# Varying a minibinder against a GyrI-like domain

The target was a GyrI-like small molecule binding domain-containing protein from the Parcubacteria group, and the binder was a 79-residue helical minibinder.

Target sequence: MAREKVEIFHEHFTYTDEKENARYGVQQQYNKWMEDNGGKINVIDRQFHSSPGNVDITLYYSKKESEKTKKRDK

Starting binder: SNANYYNDPEFQAFVFEQYVEQIKLLAKRLSAIAGEKDKKILKSLRAKFQKAIKNKDQVLLRKVIRLLQKQIKKVEAAQ

Structure prediction before any mutation:
């Protein structure tokens, strides 16, 4: 039985963030997280929710079995 | 293997679509409260939006979202 886990990527847009343009958008947040974790997980689902000024992406995942992570067994 | 999730064109397209939906929501809100004096900036923002779509430019889309929110707040404060 796979245990379901959740990671949330959120972007809130305000006009006061103009000088902080280096803040990561949800694409960059997702890419960074997957770079660190993607080889260790199975993606179950991705859900998207937005409201004015807010974008949320919810990733539902489970950790891979030991056999599936053997390329990371060093 | 989940290596393809790092370079996931379907996820990238999905994020792009969400930014487009944000812009549509904010543009509708701004249009509902905007007056005649706001027509020039609405036209400018629409042009930026169309350019971002044509070029698949997520950075420009995010900028358009921020500019729309700024203008909405400005119009609301003037009421």
């Amino acid at each position: 039985m796979a245990r379901e886990k959740v990671e949330i990527f959120h972007e809130h847009f305000t006009y006061t963030d103009e000088k902080e343009n280096a803040r990561y958008g949800v694409q960059q947040q997702y890419n960074k997280w997957m770079e660190d974790n993607g080889g260790k997980i199975n993606v179950i689902d991705r859900q998207f929710h937005s409201s004015p000024g807010n974008v949320d992406i919810t990733l539902y995942y489970s950790k891979k079995e030991s056999e599936k992570t053997k390329k990371r067994d060093k | 293997s989940n290596a393809n999730y790092y370079n996931d064109p379907e996820f990238q397209a999905f994020v792009f679509e969400q930014y487009v939906e944000q812009i549509k929501l904010l543009a509708k809100r701004l249009s509902a409260i905007a007056g005649e004096k706001d027509k020039k900036i609405l036209k400018s923002l629409r042009a930026k939006f169309q350019k971002a779509i044509k070029n698949k430019d997520q950075v420009l889309l995010r900028k358009v979202i921020r500019l729309l929110q700024k203008q909405i707040k400005k119009v609301e404060a003037a009421q």

The site on the target spanned strands (Glu11, Phe13, Arg46, Phe48, Ser50, Val55, Ile57), a helix (Val26, Gln27, Tyr30, Met34) and loops (Tyr15, Pro52, Gly53). The binder faced it with an N-terminal loop and helices 1 and 3.

All structures and effects here were computed, and none was measured by experiment. Each variant was built on the current lead, initially the starting binder, and replaced it only if predicted binding improved. Substituted residues always belong to the binder, and their partners to the target.

## 1. F14N and V15I

In helix 1, Phe14 touched target Phe48, and Val15 touched Val26 and Gln27. Predicted binding was essentially unchanged. Asn14 still met Phe48, while Ile15 left Val26 and reached Phe48 and Ile57, so losses and gains may have cancelled.

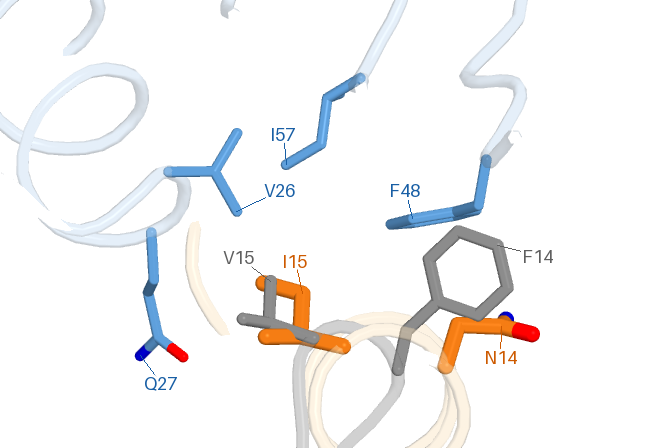
V15I and F14N near target Val26, Gln27, Phe48 and Ile57, with old side chains gray, new ones orange and target residues blue. Each close-up shows one of several predicted models, with close polar atoms joined by dashes; the description keeps to bonds found in a majority of the models.

## 2. F11Y, Q22N and Q69M

Phe11 lay against target Gln27, Tyr30, Arg46 and Ile57. Gln22 hydrogen-bonded to the backbone around Pro52, and Gln69, in helix 3, to that of Phe13. The predicted effect was negligible. Tyr11 traded Gln27 for Phe48, Asn22 kept the backbone bonds and added Ser50, and Met69 moved to Gly53. The shorter amide at 22 apparently still served.

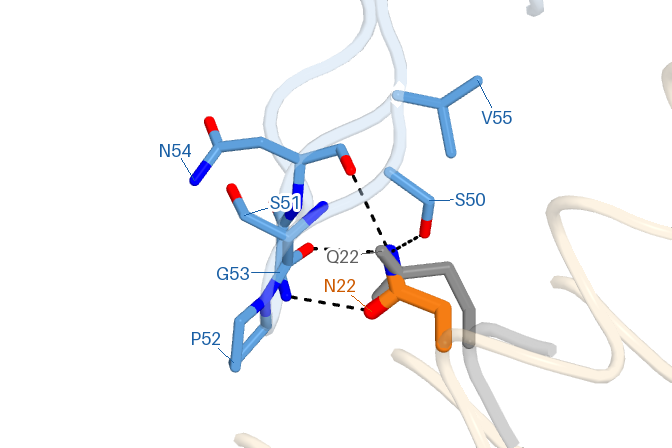
Q22N beside target Ser50 through Val55.

## 3. L26I, R62K and L67S

Leu26 touched target Pro52, Arg62 formed a salt bridge with Glu11 and touched Phe13, and Leu67 had no consistent partner. The combination was predicted to destabilize the complex. No reliable binding arrangement emerged, leaving the cause open. Lysine may have poorly replaced arginine's broad charged group, or serine may have weakened helix 3.

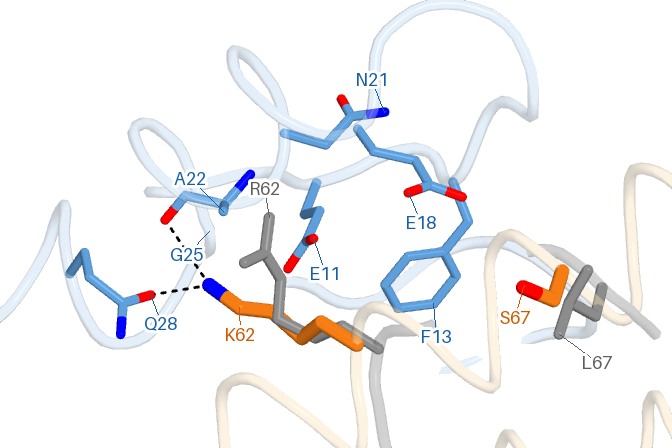
R62K and L67S with target residues including Glu11 and Phe13.

## 4. N2Q and F11W

Asn2, in the opening loop, had no regular partner, while Phe11 sat among target Gln27, Tyr30, Arg46 and Ile57. Predicted binding stayed level. Gln2 reached Asn42 and the Val43 backbone, and Trp11 hydrogen-bonded to Gln27 but left Tyr30. A larger ring seemed to offer no advantage.

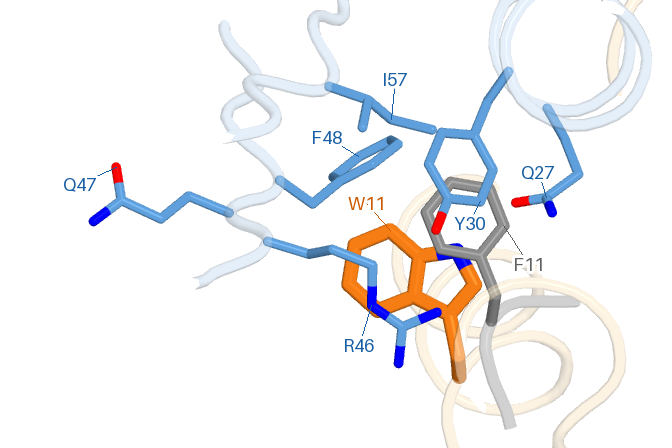
F11W among target Gln27, Tyr30, Arg46, Phe48 and Ile57.

## 5. K73R

Lys73, late in helix 3, rested on target Tyr15 and hydrogen-bonded to it. The substitution was expected neither to help nor to hurt. Arg73 kept the contact without the bond, suggesting that the bond mattered little.

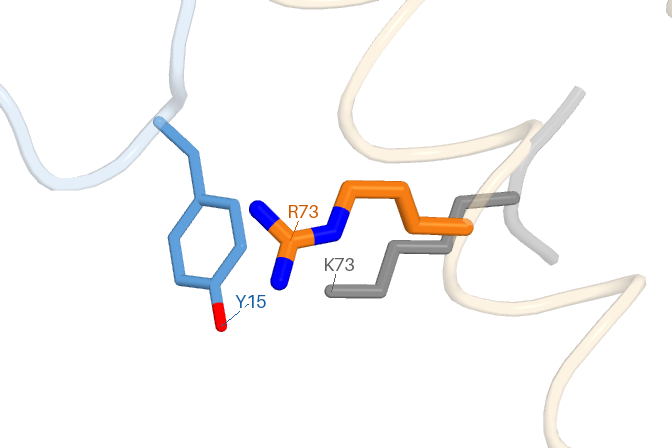
K73R beside target Tyr15.

## 6. N2D

Asn2 made no lasting contact with the target. Predicted binding was about the same with aspartate. Asp2 also found no partner, so its charge probably had little to act on.

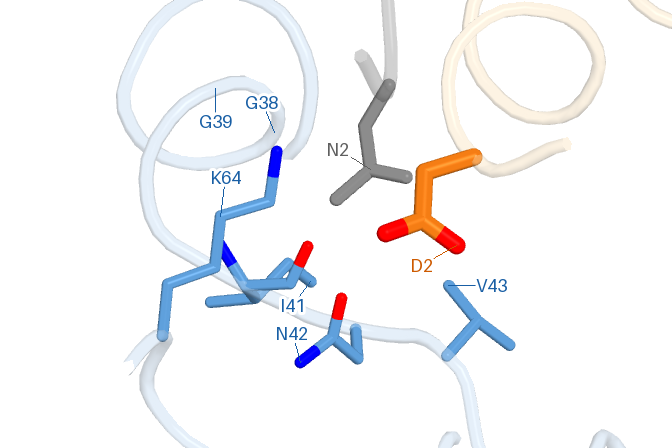
N2D near target Gly38, Gly39, Asn42 and Val43.

## 7. Q69L and K70L

In helix 3, Gln69 touched target Phe13 and bonded to its backbone, while Lys70 lay against Tyr15. The pair was predicted to boost binding and became the current lead. The leucines kept those aromatic partners, though the hydrogen bond disappeared. Nonpolar side chains plausibly suited the rings, being cheaper to remove from water.

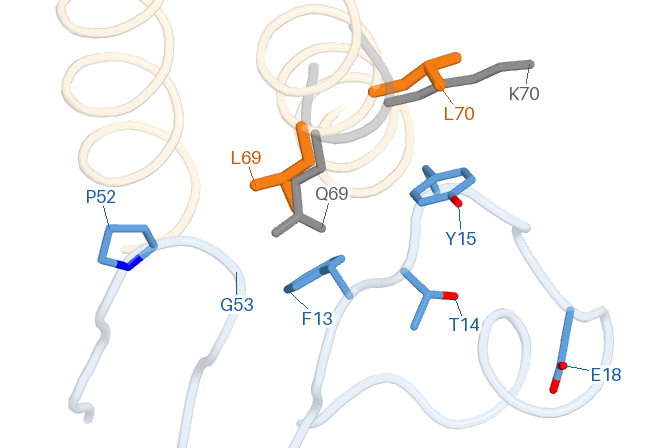
Q69L and K70L near target Phe13, Thr14 and Tyr15.

## 8. Y19L and R62D

Tyr19 in helix 1 hydrogen-bonded to target Glu11 and touched Phe13 and Val55. Arg62 formed its salt bridge with the same glutamate. Predicted binding was reduced. The binder shifted, Leu19 kept only Val55, and Asp62 brought a negative charge close to Glu11. Repulsion and the lost bonds probably outweighed Asp62's new hydrogen bonds to Gln28 and the Gly25 backbone.

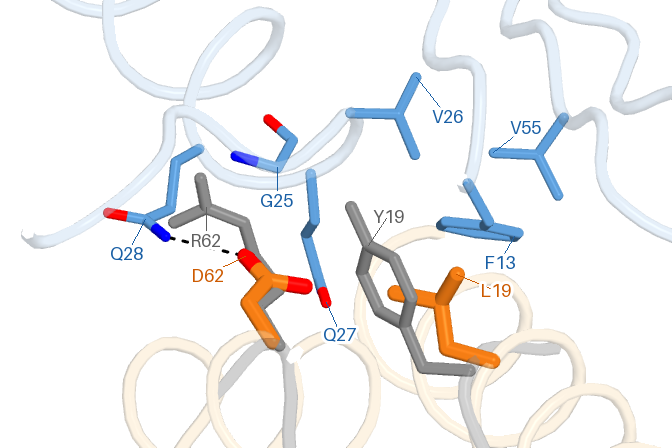
R62D and Y19L near target Phe13, Gly25, Gln28 and Val55, with the old binder laid onto the new pose.

## 9. Y5T, Q22W and R62N

Tyr5 touched target Met34, Gly38 and Gly39. Gln22 bonded to the backbone of Ser51, Gly53 and Asn54, and Arg62 paired with Glu11. A large loss was predicted. The complex could not be modelled with any certainty. Tryptophan may have crowded the loop, and asparagine could not form the salt bridge, but neither effect was isolated.

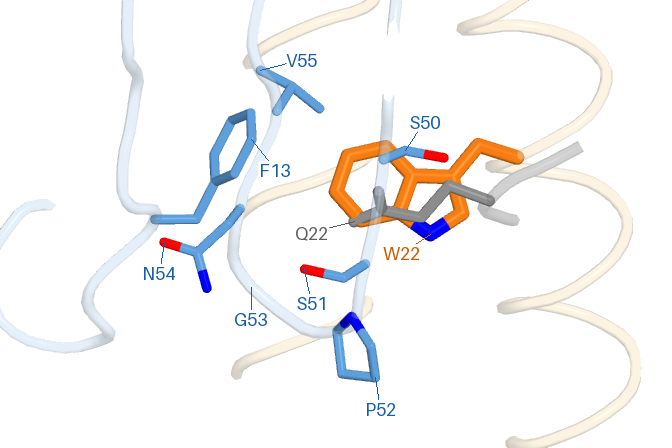
Q22W beside target Phe13 and Ser50 through Val55.

## 10. F11V

In the current lead, Phe11 contacted target Tyr30, Arg46 and Ile57. This substitution alone was predicted to stabilize the complex, and it was kept. Val11 met Gln27, Tyr30 and Phe48, while binder Glu10 gained a salt bridge with Arg46 and binder Gln18 a hydrogen bond to Ser50. The smaller side chain may have let helix 1 settle in a way the aromatic ones had not.

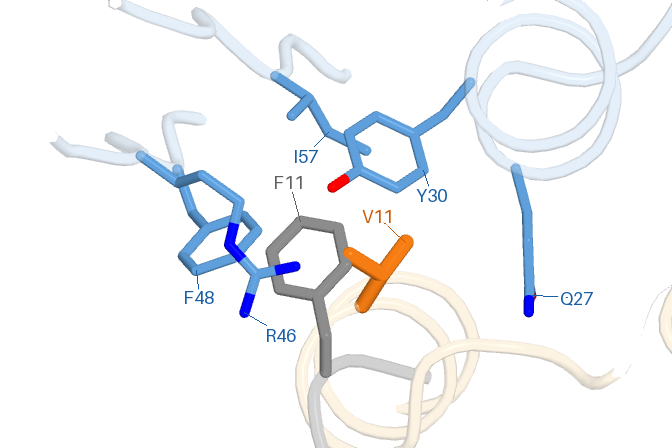
F11V among target Gln27, Tyr30, Arg46, Phe48 and Ile57.

## 11. L69Q

Leu69 now covered target Phe13, Thr14 and Tyr15. Restoring glutamine was expected to hurt. Gln69 touched only Phe13, which supported the idea that leucine's nonpolar coverage had contributed in variant 7.

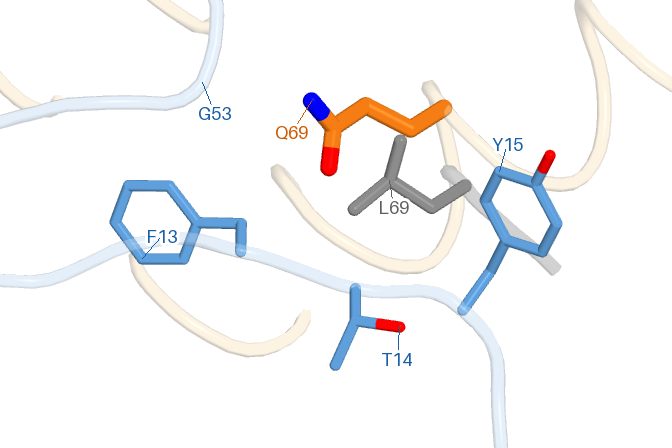
L69Q beside target Phe13, Thr14 and Tyr15.

## 12. R66Q

Arg66 in helix 3 formed a salt bridge with target Glu18. Predicted binding hardly moved. Gln66 had no persistent partner, so the bridge was probably worth little, as is common for ion pairs exposed to water.

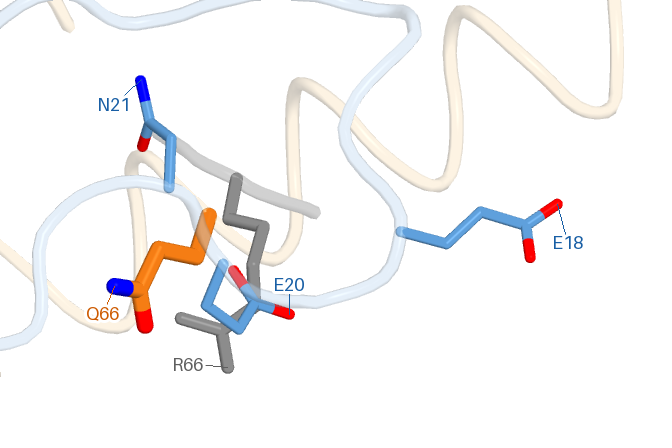
R66Q near target Glu18, Glu20 and Asn21.

## 13. Y19F and Q58N

Tyr19 hydrogen-bonded to target Glu11 and touched Phe13, while Gln58 in helix 3 bonded to Gln27. Together the substitutions were predicted to diminish binding. Asn58 preserved its bond, whereas Phe19 touched Phe13 and Val55 but lost Glu11. The missing hydroxyl was the likelier cause.

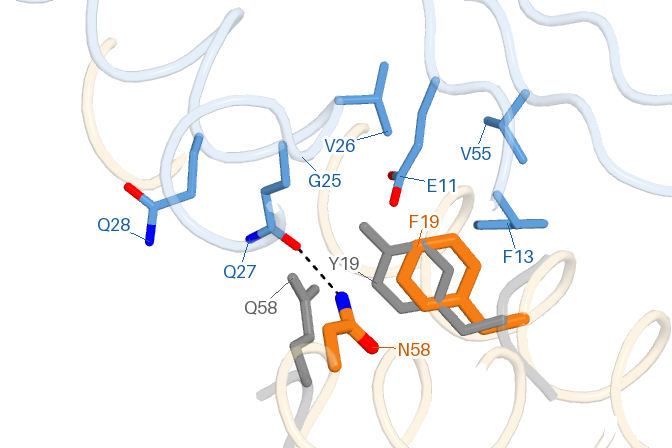
Y19F and Q58N near target Glu11, Phe13, Gln27 and Val55.

## 14. Q12D, Q58N and V59L

Gln12 in helix 1 touched target Gln27, Gln58 hydrogen-bonded to it, and Val59 had no stable partner. A predicted gain made this variant the current lead. Asp12 and Asn58 both bonded to Gln27, and Leu59 reached Gln28. Short polar groups may have suited the Gln27 amide, although the credit could not be divided.

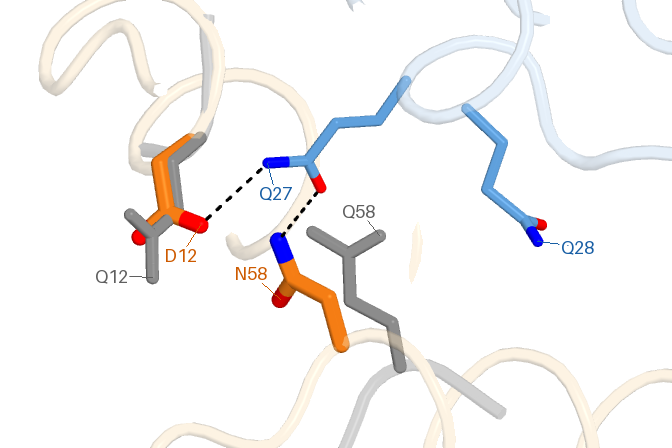
Q58N and Q12D beside target Gln27 and Gln28.

## 15. Q22L and R66V

Gln22 touched target Phe13 and Val55 and bonded to the backbone of Ser51 and Gly53. Arg66 by now only grazed Asn21 and Ala22. The result was a predicted loss. Leu22 touched Phe13 and Gly53, and Val66 remained marginal. Since Arg66 had seemed dispensable, leucine's inability to hydrogen-bond to the loop was the more plausible explanation.

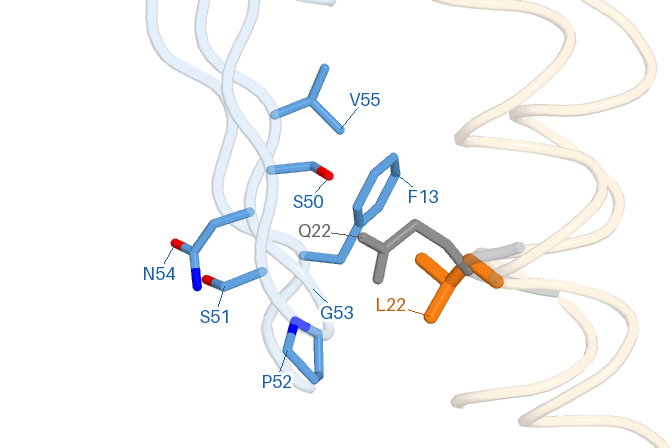
Q22L beside target Phe13, Ser51, Gly53 and Val55.

## 16. L25Y and K73A

Leu25 in helix 1 rested on target Pro52, and Lys73 on Tyr15. These substitutions were expected to hurt. Tyr25 kept Pro52, but Ala73 fell short of Tyr15, and binder Arg29 also lost its contact with that residue. Uncovering Tyr15 may explain the result, as the long Arg73 had been tolerated.

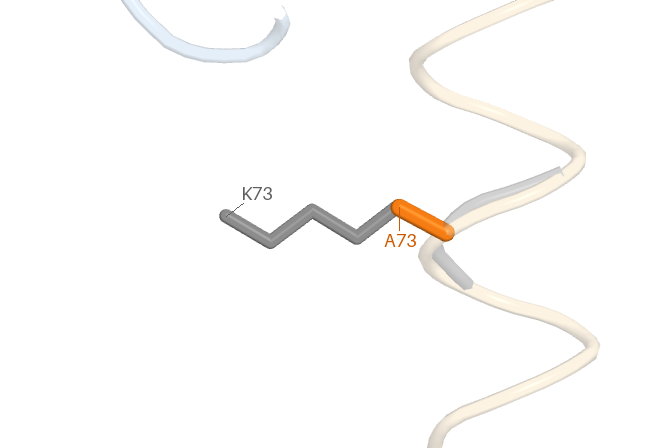
K73A, with the old binder laid onto the new pose and no target residue close enough to draw.

## 17. Q18A and R66F

Gln18 hydrogen-bonded to target Ser50 and touched Val55, while Arg66 merely brushed Asn21 and Ala22. Predicted binding was improved, and both substitutions were carried forward. Phe66 lay against Phe13, Ala18 kept Val55, and binder Phe14 gained Ser50. The aromatic pairing, the room freed by alanine, or both could have been responsible.

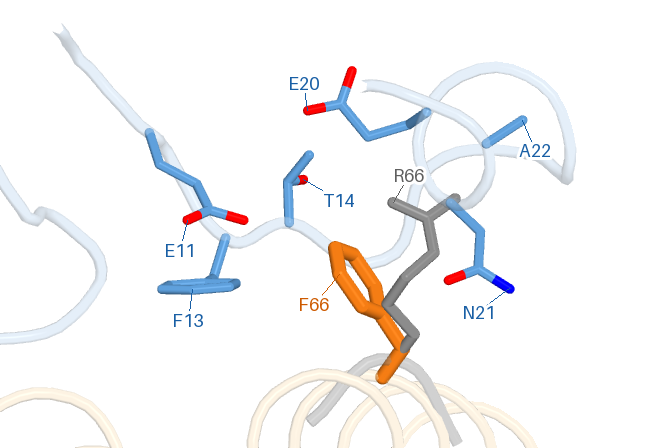
R66F near target Glu11, Phe13, Asn21 and Ala22.

## 18. F14I

Phe14 now spread across target Phe48, His49, Ser50, Val55 and Ile57. Isoleucine was predicted to destabilize the complex. Ile14 retained only Phe48, probably lacking the ring's reach across the strands. Asn14 may have been tolerated in variant 1 because Phe14 then touched only Phe48.

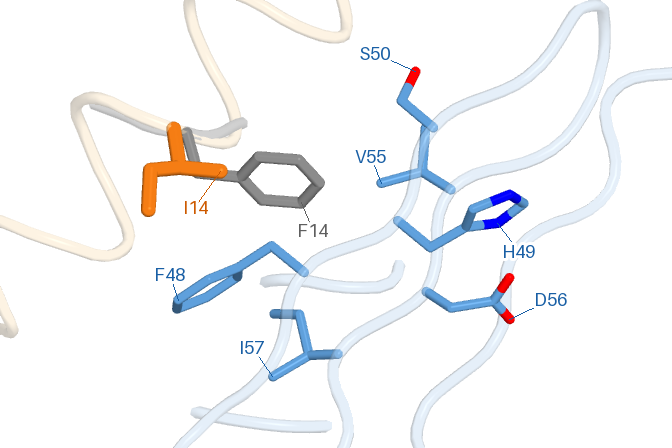
F14I against target Phe48, His49, Ser50, Val55 and Ile57.

## 19. D8N, E10M and Y19P

Asp8 and Glu10 formed salt bridges with target Arg46, while Tyr19 bonded to Glu11 and touched Phe13 and Val55. Predicted binding was sharply reduced. No dependable model of the complex resulted. Both charges and the hydroxyl were gone, and proline probably disrupted helix 1, so several causes were possible.

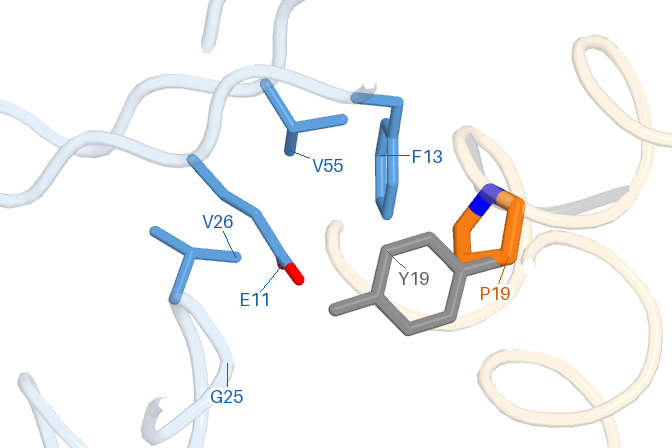
Y19P near target Glu11, Phe13 and Val55, with the variant laid onto the earlier design's pose.

## The final design and what the target favored

Variant 17 was the best overall, with a confidently modelled interface and a large predicted gain over the start. It carried F11V, Q12D, Q18A, Q58N, V59L, R66F, Q69L and K70L.

Final binder: SNANYYNDPEVDAFVFEAYVEQIKLLAKRLSAIAGEKDKKILKSLRAKFQKAIKNKDNLLLRKVIFLLLLQIKKVEAAQ

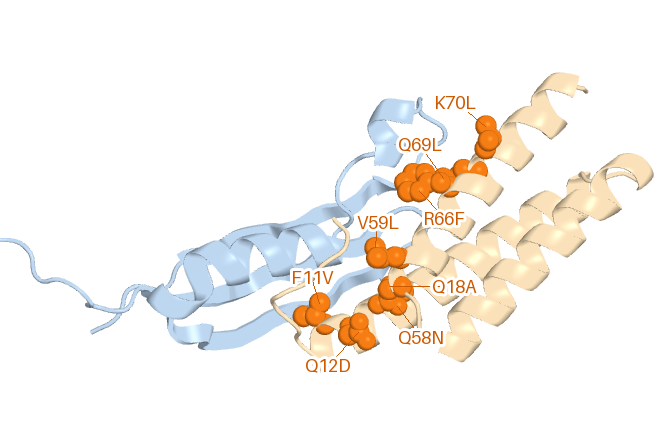
The final complex, with the target pale blue, the binder pale orange and side chains that differ from the start as orange spheres.

The predictions favored nonpolar coverage of the target's aromatic residues. The clearest evidence, from single substitutions, was for a compact valine at binder position 11 beside Tyr30 and Phe48, phenylalanine at 14 across the Phe48 strand, and leucine at 69 against Phe13. Small Ala18, aromatic Phe66 and a long side chain at 73 beside target Tyr15 had support only from combinations.

With that same caveat, the predictions favored matched polar partners: binder Tyr19 and Arg62 for target Glu11, an amide at 22 for the backbone around Pro52, Asp12 and Asn58 for Gln27, and acids at 8 and 10 for Arg46.

The changes to avoid, on these predictions, were removing the hydroxyl at 19, replacing Arg62 (especially with an acid), placing a hydrophobic side chain at 22, shrinking 14 once it spanned the strands, and putting proline in the middle of helix 1.